# Nanobody mutations against a bacterial kinase

The target, a bacterial kinase: MELILFIGLQASGKSRFFRERFADTHVLVSKDLWPHARRKEARQRRLVTEALMAGRSVVVDNTHPDCEQRSPLITLGHELGARVTGFYFESRLEDCLARNARREGRARVPEVALYATVKRLARPRREEGFDSLYHVRWATEGGFIVEDWKEDTDDGR

The starting nanobody, numbered sequentially like the target: EVQLVESGGGLVQPGGSLRLSCTTSTSITQFVYMGWYRQAPGKQRELVASISRRGRTNYADSMKGRFTISRDNARNTVFLEMNNLTTEDTAVYYCNAALLLPGGAIEFYWGQGTQVTVSS

Structure prediction before any mutation:
């Protein structure tokens, strides 16, 4: 049983990665599914709790930019007997801005949201409590490249 | 103040059966989920079985067909019936309950644990 946190800017590929790798095996929890909810953090925690206690694996598909946003979910996962896995999506601001500009409807976010998120975005560390960490980036020919996490550098390797 | 008290652990031979009980100090119907977890020495805590407020049950794959979770609301008690036990079922078994608070916060309560030992 697994709790997966996606980490990265909007338009970094998180939702597509979920659809390609986890949609058949994991429950999706995302604040983006509840644009009008009044207590999104509480709803997120409730849905993650209900899924894990029902023995289901979960993906939480949000930006999770810093330890403040990640820590409560990591703790919840371990308390309920889940392995906690992080996927850090390569989050080059210019690339994400370009991809976001090509989005339509509610998938497109205001650019101010990307700028605000990038200011907070910190690389995850195993000491936060992740049992596994991975780096995800777009492949040149389409699709995703997934690599083991390298902690002590900002060069993305 | 919510308290969970387990009982029914002990020593049993392989192929044997045990029934664990978890009694709460408050109404069991306030919890959105209750469950049984276990932890063997040197291993991570794992979900054994759970039951929702509405009575929906779930079991870890290795326990299906051998273990049964049930609840008695009048006695504020959750049960785990364990049949056809093997030495691999040796662990401390913990009762757990999830309370949904006003405002949407979740509060967890854990019992002290009861030892189950399967040995010939």
């Amino acid at each position: 049983m697994e709790l997966i946190l996606f980490i990265g800017l909007q338009a970094s590929g998180k939702s597509r990665f979920f659809r390609e790798r986890f949609a058949d095996t994991h429950v999706l929890v995302s604040k983006d599914l509840w644009p009008h909810a009044r207590r999104k953090e509480a709803r997120q925690r409730r849905l993650v709790t209900e899924a894990l206690m029902a023995g289901r694996s979960v993906v939480v598909d949000n930006t999770h930019p810093d330890c403040e946003q990640r820590s409560p979910l990591i703790t919840l996962g371990h308390e309920l007997g889940a392995r906690v896995t992080g996927f850090y999506f390569e989050s080059r601001l210019e690339d994400c801005l370009a991809r976001n500009a090509r989005r339509e409807g509610r998938a497109r976010v205001p650019e101010v949201a990307l700028y605000a998120t990038v200011k907070r975005l910190a690389r995850p560390r195993r000491e936060e409590g992740f049992d596994s960490l991975y780096h995800v980036r777009w492949a040149t020919e389409g699709g995703f490249i997934v690599e083991d996490w390298k902690e002590d550098t900002d060069d993305g390797r | 103040e919510v308290q969970l008290v387990e009982s029914g652990g002990g020593l049993v031979q392989p192929g044997g059966s045990l029934r664990l009980s978890c009694t709460t100090s408050t109404s069991i119907t306030q919890f959105v989920y209750m469950g049984w977890y276990r932890q063997a020495p040197g291993k991570q805590r794992e979900l054994v079985a759970s039951i929702s407020r509405r009575g929906r049950t779930n079991y870890a794959d290795s326990m299906k067909g051998r273990f049964t979770i049930s609840r008695d609301n009048a006695r504020n008690t959750v049960f785990l019936e364990m049949n056809n036990l093997t030495t691999e079922d040796t662990a401390v078994y913990y009762c757990n309950a999830a309370l949904l608070l006003p405002g949407g916060a979740i509060e967890f309560y854990w019992g002290q644990g009861t030892q189950v030992t399967v040995s010939s």

No binder described here was made or tested; all structures and binding effects are predictions.

## 1. G35S, S50T, N96R and A98L

Binder S50, in CDR2, hydrogen-bonded to the backbone of target M53, a residue that G35 (CDR1), N96 and A98 (CDR3) only grazed. With these mutations in place, predicted binding was far weaker than for the starting design, which remained the current lead. No reliable pose emerged, perhaps because the larger side chains together crowded target M53.

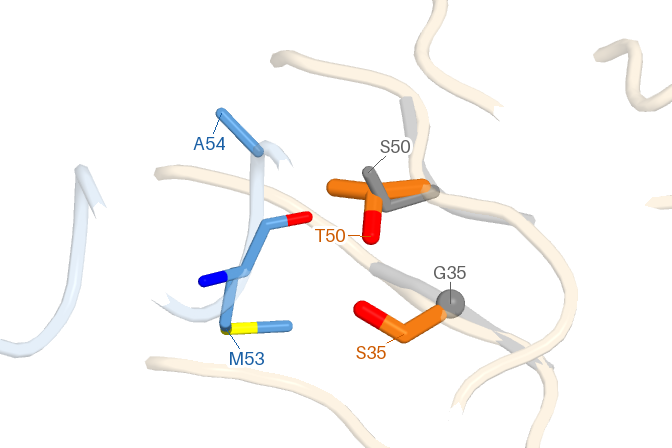
S50T and G35S overlaid on the earlier pose near target M53 and A54, with old side chains gray, new ones orange and target residues blue. In every panel, a dashed line is a polar contact in that particular model; the description keeps to bonds found in a majority of the models.

## 2. Y33H, N58V, G104A and I106G

Binder Y33 packed on target E50 and M53, and N58 on A54, with a hydrogen bond to its backbone. G104 brushed target A42, while I106 lay against R46 and T49. The design was predicted to perform much like the current lead and was set aside. H33 shifted to target M53 and A54, V58 lost the hydrogen bond, and G106 gave up its packing. New packing by binder N96, A98 and L100 may have compensated.

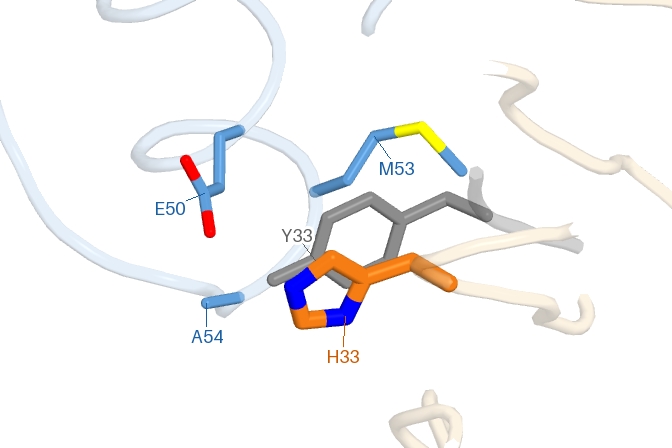
Y33H beside target E50, M53 and A54.

## 3. A98G and L100F

In CDR3, A98 lightly touched target M53 and L100 packed on R46. The variant was expected to be much less able to bind and was dropped. It found no dependable pose. Glycine may have loosened the loop, or phenylalanine fitted poorly, but the effects could not be separated.

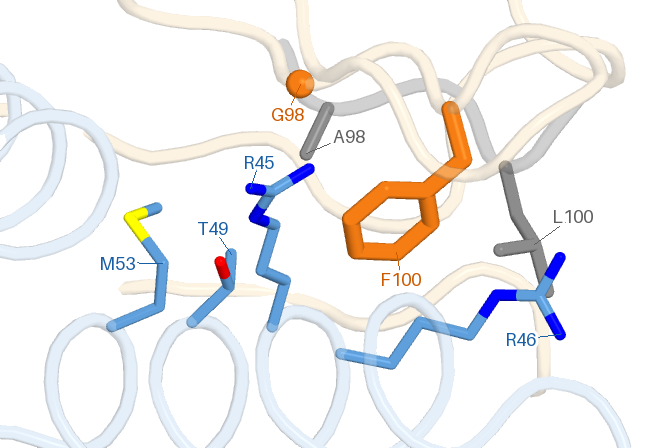
L100F and A98G near target R45, R46, T49 and M53.

## 4. Y33M and G103I

Binder Y33 rested on target E50 and M53, while G103 skimmed R39 and A42. Carrying these mutations, the binder improved in predicted binding and became the current lead. M33 kept the tyrosine's partners, whereas I103 made no steady contact. Flexible methionine may have fitted the helix more easily, but the contacts did not explain the gain, and N58 even lost its hydrogen bond.

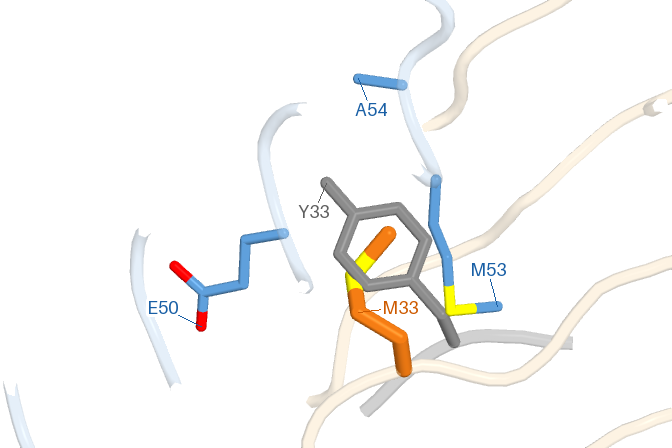
Y33M with target E50, M53 and A54.

## 5. L100F and I106M

Binder L100 packed on target A42 and R46, and I106 on target R45. Against the current lead, the variant lost on predicted affinity and was discarded. F100 reached target R46, T49 and E50, and M106 spread over R45, T49 and L76. Broader contact did not help, possibly because the larger groups strained CDR3.

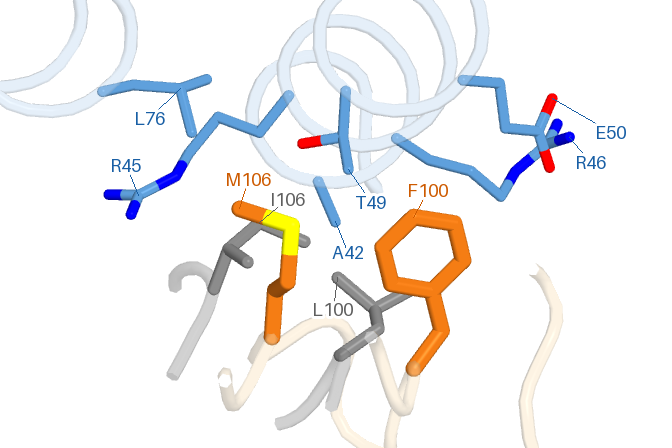
I106M and L100F among target A42, R45, R46, T49, E50 and L76.

## 6. S50D and F108M

Binder S50 packed on target M53 and bonded to its backbone, while F108 covered target T49, L76, E79 and L80. In the modelled complex, the variant bound far less favorably than the current lead, which was retained. No convincing pose remained. Aspartate was a plausible cause, since it cannot donate a hydrogen bond to a backbone carbonyl as serine can.

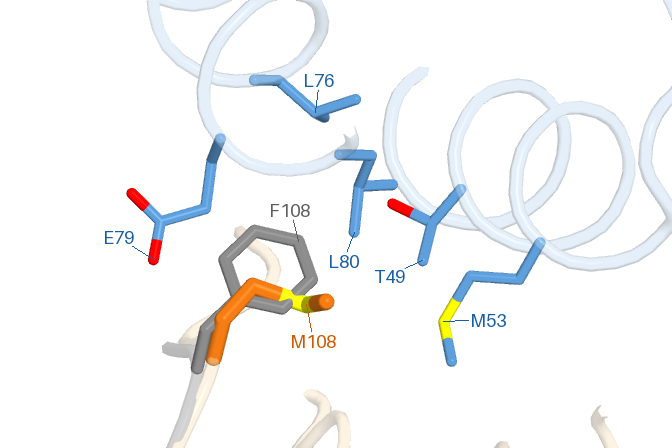
F108M overlaid on the earlier pose, with target T49, M53, L76, E79 and L80.

## 7. P102L and A105G

These CDR3 positions were peripheral, P102 just reaching target R39 and A105 target R45. With both mutated, predicted binding was about the same, and the lead stood. L102 had no stable partner and G105 grazed target A42. The backbone of binder I103 gained a hydrogen bond to target R39 while W110 lost one to E79, suggesting an even trade.

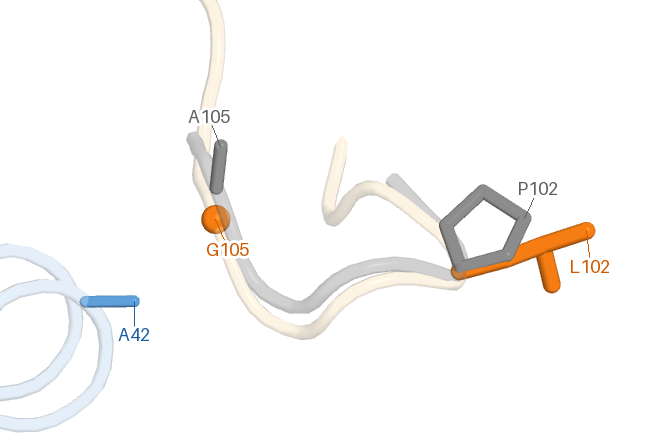
A105G and P102L near target A42, with the old binder overlaid on the new pose.

## 8. I106V and F108L

Binder I106 leaned on target R45, and F108 on T49, L76, E79 and L80. The design was predicted to outperform the current lead and replaced it. V106 packed on target R46 and T49, and L108 kept all the ring's partners except L76. Smaller hydrophobic groups may have let the framework settle closer, since binder Q44 and R45 gained hydrogen bonds to the backbone of target A82 and E79, respectively.

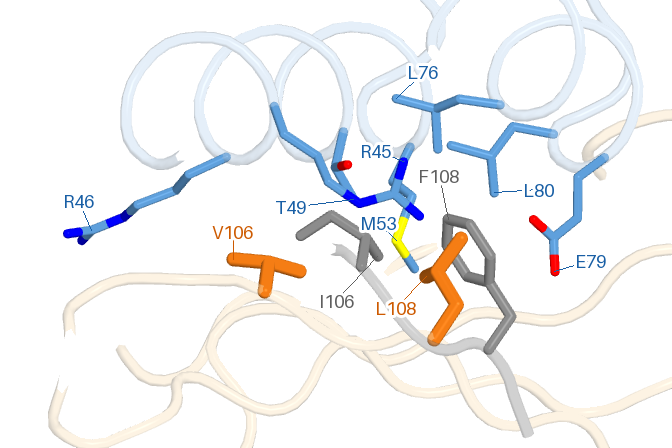
F108L and I106V against target R45, R46, T49, M53, L76, E79 and L80.

## 9. A98S and L108R

Binder A98 sat at the edge of target T49 and M53, and L108 packed on T49, E79 and L80. The variant was expected to bind far less well and was not kept. Its pose could not be established. Although target E79 offered an opposite charge, burying polar groups against this largely nonpolar patch was probably costly.

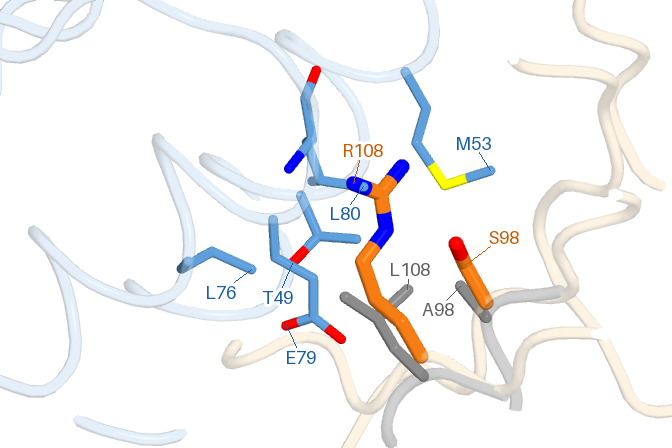
L108R and A98S overlaid on the earlier pose, with target T49, M53, L76, E79 and L80.

## 10. N96E, A98L, L100S and G104T

Binder L100 packed on target R46. The others made glancing contact with the target: N96 at M53 and L80, A98 at T49 and M53, and G104 at A42 and R46. Carrying these mutations, the binder was severely impaired in predicted binding and was rejected. Again no credible pose appeared, as with every change to A98, hinting that alanine suited a tight space.

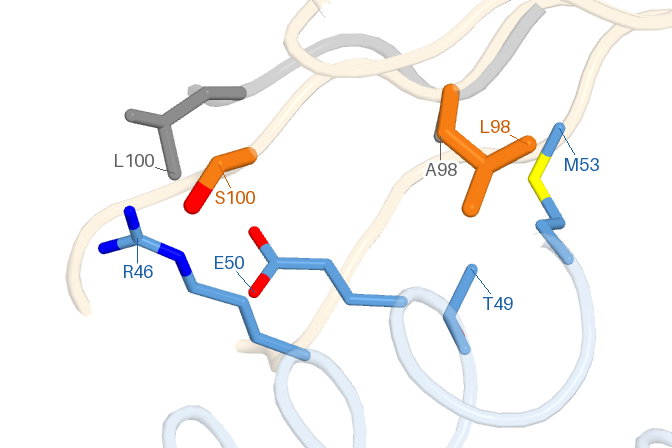
A98L and L100S overlaid on the earlier pose, near target R46, T49, E50 and M53.

## 11. G104D and A105Q

Binder G104 grazed target A42 and R46, and A105 grazed A42. Against the current lead, the variant won on predicted affinity and took its place. D104 packed on target A42 and R43 and formed salt bridges with R43 and R46, while Q105 only brushed R39 and A42. Matching the arginines with a carboxylate was the likelier source of the gain, although it was not tried alone.

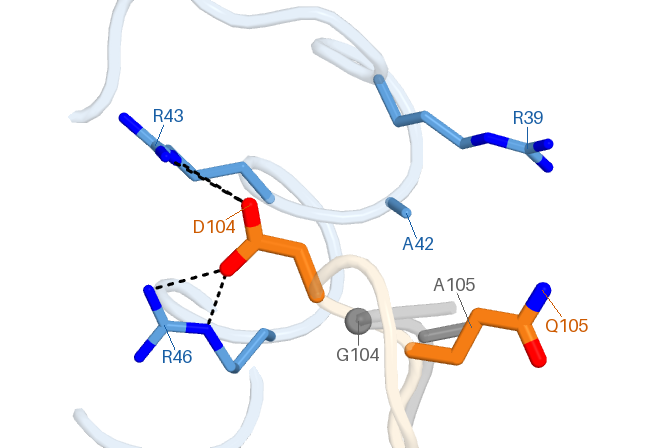
G104D and A105Q beside target R39, A42, R43 and R46.

## 12. V32M, M33I, L100V and I103G

In CDR1, V32 packed on target E50 and M33 on M53; in CDR3, L100 packed on target R46 and I103 on R39. In the modelled complex, the variant bound more favorably and became the current lead. M32 extended to target R46, I33 added A54, V100 held R46, and G103 retained only light contact. Binder N58 regained its hydrogen bond and D104 now packed on target R46, suggesting a collectively better fit along the helix.

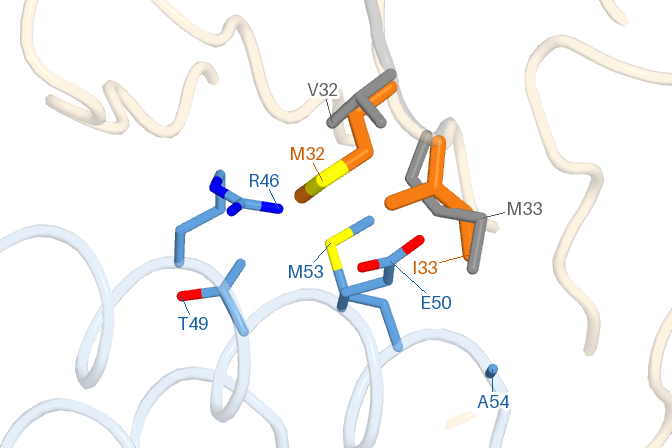
M33I and V32M along target R46, T49, E50, M53 and A54.

## 13. M32H, S50I, N96W and D104R

Binder M32 lay on target R46 and E50, S50 bonded to the M53 backbone, N96 skirted M53 and L80, and D104 paired with R43 and R46. With these mutations, predicted binding was far weaker, leaving the lead unchanged. No trustworthy pose was found. R104 would face like charges and I50 lacked a hydroxyl, so several causes were plausible.

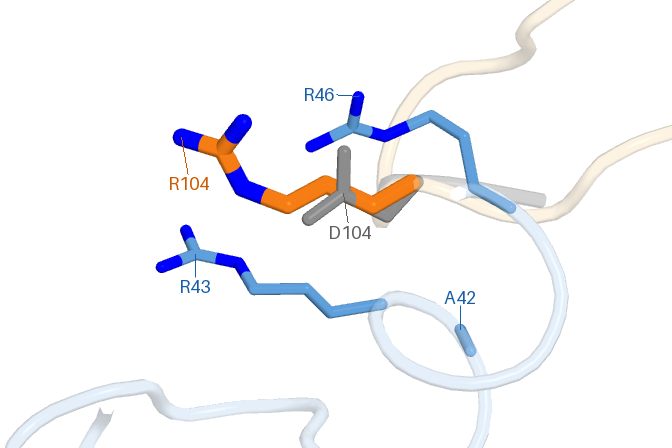
D104R overlaid on the earlier pose, facing target A42, R43 and R46.

## 14. N96R and G103W

Binder N96 made slight contact with target M53 and L80, as did G103 with R39 and A42. The design was predicted to underperform the current lead and was passed over. R96 packed on target M53 and L80 and engaged E79 through a salt bridge and a bond to its backbone; W103 packed on R39. Binder W110 lost its hydrogen bond to target E79, so the arginine may have displaced an existing interaction.

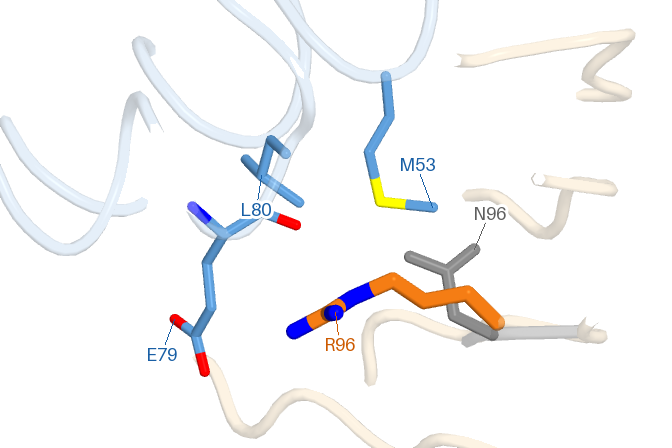
N96R with target M53, E79 and L80.

## 15. I33E and V106L

Binder I33 covered target M53 and A54, and V106 covered R46 and T49. The variant was expected to be less able to bind and was not adopted. L106 kept the same partners, but E33 lost target A54. A carboxylate against methionine, near acidic target E50, was the more evident mismatch.

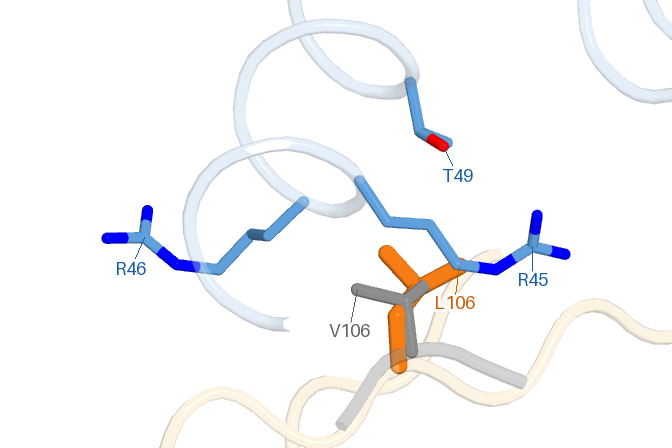
V106L beside target R45, R46 and T49.

## 16. M32L and N58A

Binder M32 spanned target R46 and E50, while N58 packed on A54 and bonded to its backbone. Carrying both mutations, the binder was essentially unchanged in predicted binding, and the lead was kept. L32 retained only target E50, and A58 still packed on A54. As in design 2, the hydrogen bond from N58 appeared dispensable.

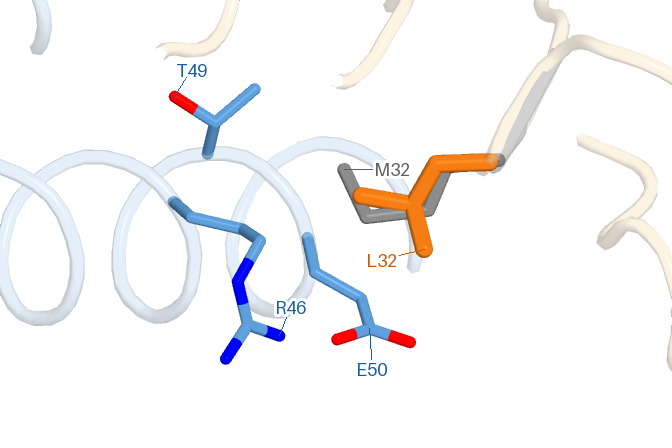
M32L near target R46, T49 and E50.

## 17. S50N, V100L, G103L and D104Q

Binder S50 bonded to the backbone of target M53, V100 packed on R46, G103 skimmed R39 and A42, and D104 bridged R43 and R46. Against the current lead, the variant lost heavily on predicted affinity and was dropped. N50 preserved the hydrogen bond, but neither leucine held a steady contact, and Q104 packed only on target A42. Losing the salt bridges probably contributed substantially.

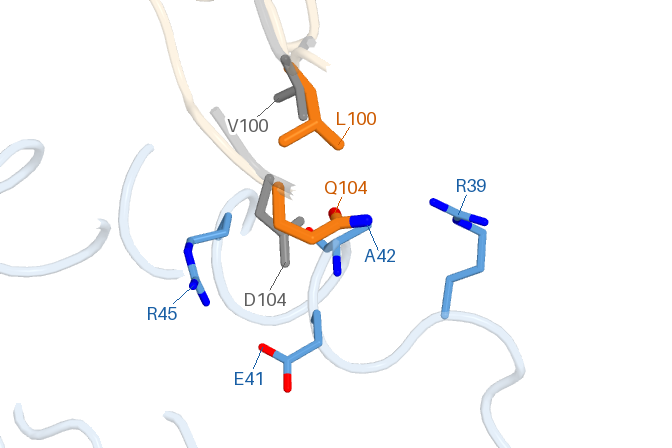
D104Q and V100L near target R39, E41, A42 and R45, with the old binder overlaid on the new pose.

## 18. N58D and N96Y

Binder N58 packed and hydrogen-bonded at target A54, while N96 lightly met M53 and L80. In the modelled complex, the variant bound far less favorably and was discarded. D58 kept only its packing, and Y96 packed on target M53 and bonded to its backbone. Binder V106, L108 and W110 lost contacts with target T49, L80 and E79, respectively, suggesting that tyrosine had pushed them out of position.

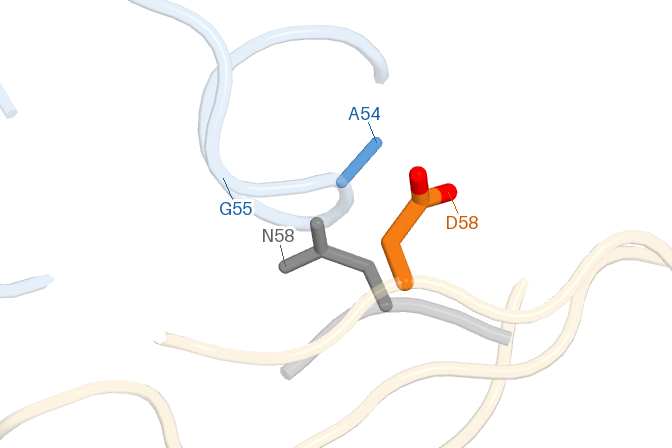
N58D beside target A54 and G55.

## What the predictions favor

Design 12 was the best overall, with a confidently modelled interface and far better predicted binding than the start. It carried V32M, Y33I, L100V, G104D, A105Q, I106V and F108L.

Its sequence: EVQLVESGGGLVQPGGSLRLSCTTSTSITQFMIMGWYRQAPGKQRELVASISRRGRTNYADSMKGRFTISRDNARNTVFLEMNNLTTEDTAVYYCNAALVLPGDQVELYWGQGTQVTVSS

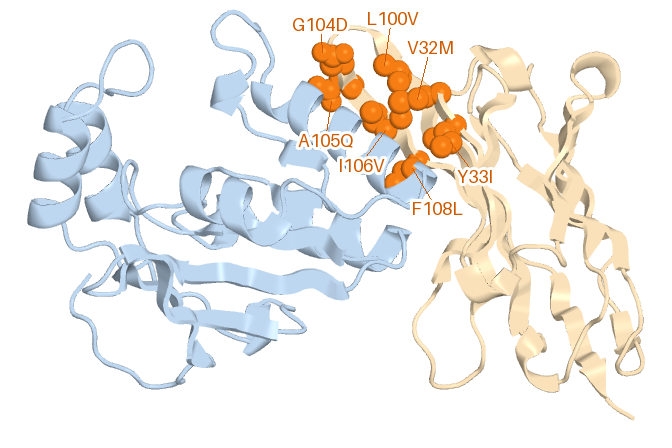
The final complex, with the target pale blue, the binder pale orange and side chains that differ from the start as orange spheres.

The predictions favored an acidic residue at binder position 104, facing target R43 and R46, and moderately sized hydrophobic groups along the helices. These were methionine or leucine at 32 near target E50, isoleucine at 33 on M53 and A54, valines at 100 and 106 around R46 and T49, and leucine at 108 on L80. Binder S50 supplied a hydrogen bond to the backbone of target M53, while framework Y37, R45 and W110 held target E79 and L80.

Every design that altered binder S50, N96 or A98 fared worse, so the predictions favored leaving these small residues alone. They also argued against charge at binder positions 33 and 108, phenylalanine at 100, and removal of the acid at 104. Because mutations always came in groups, each of these preferences remained an inference.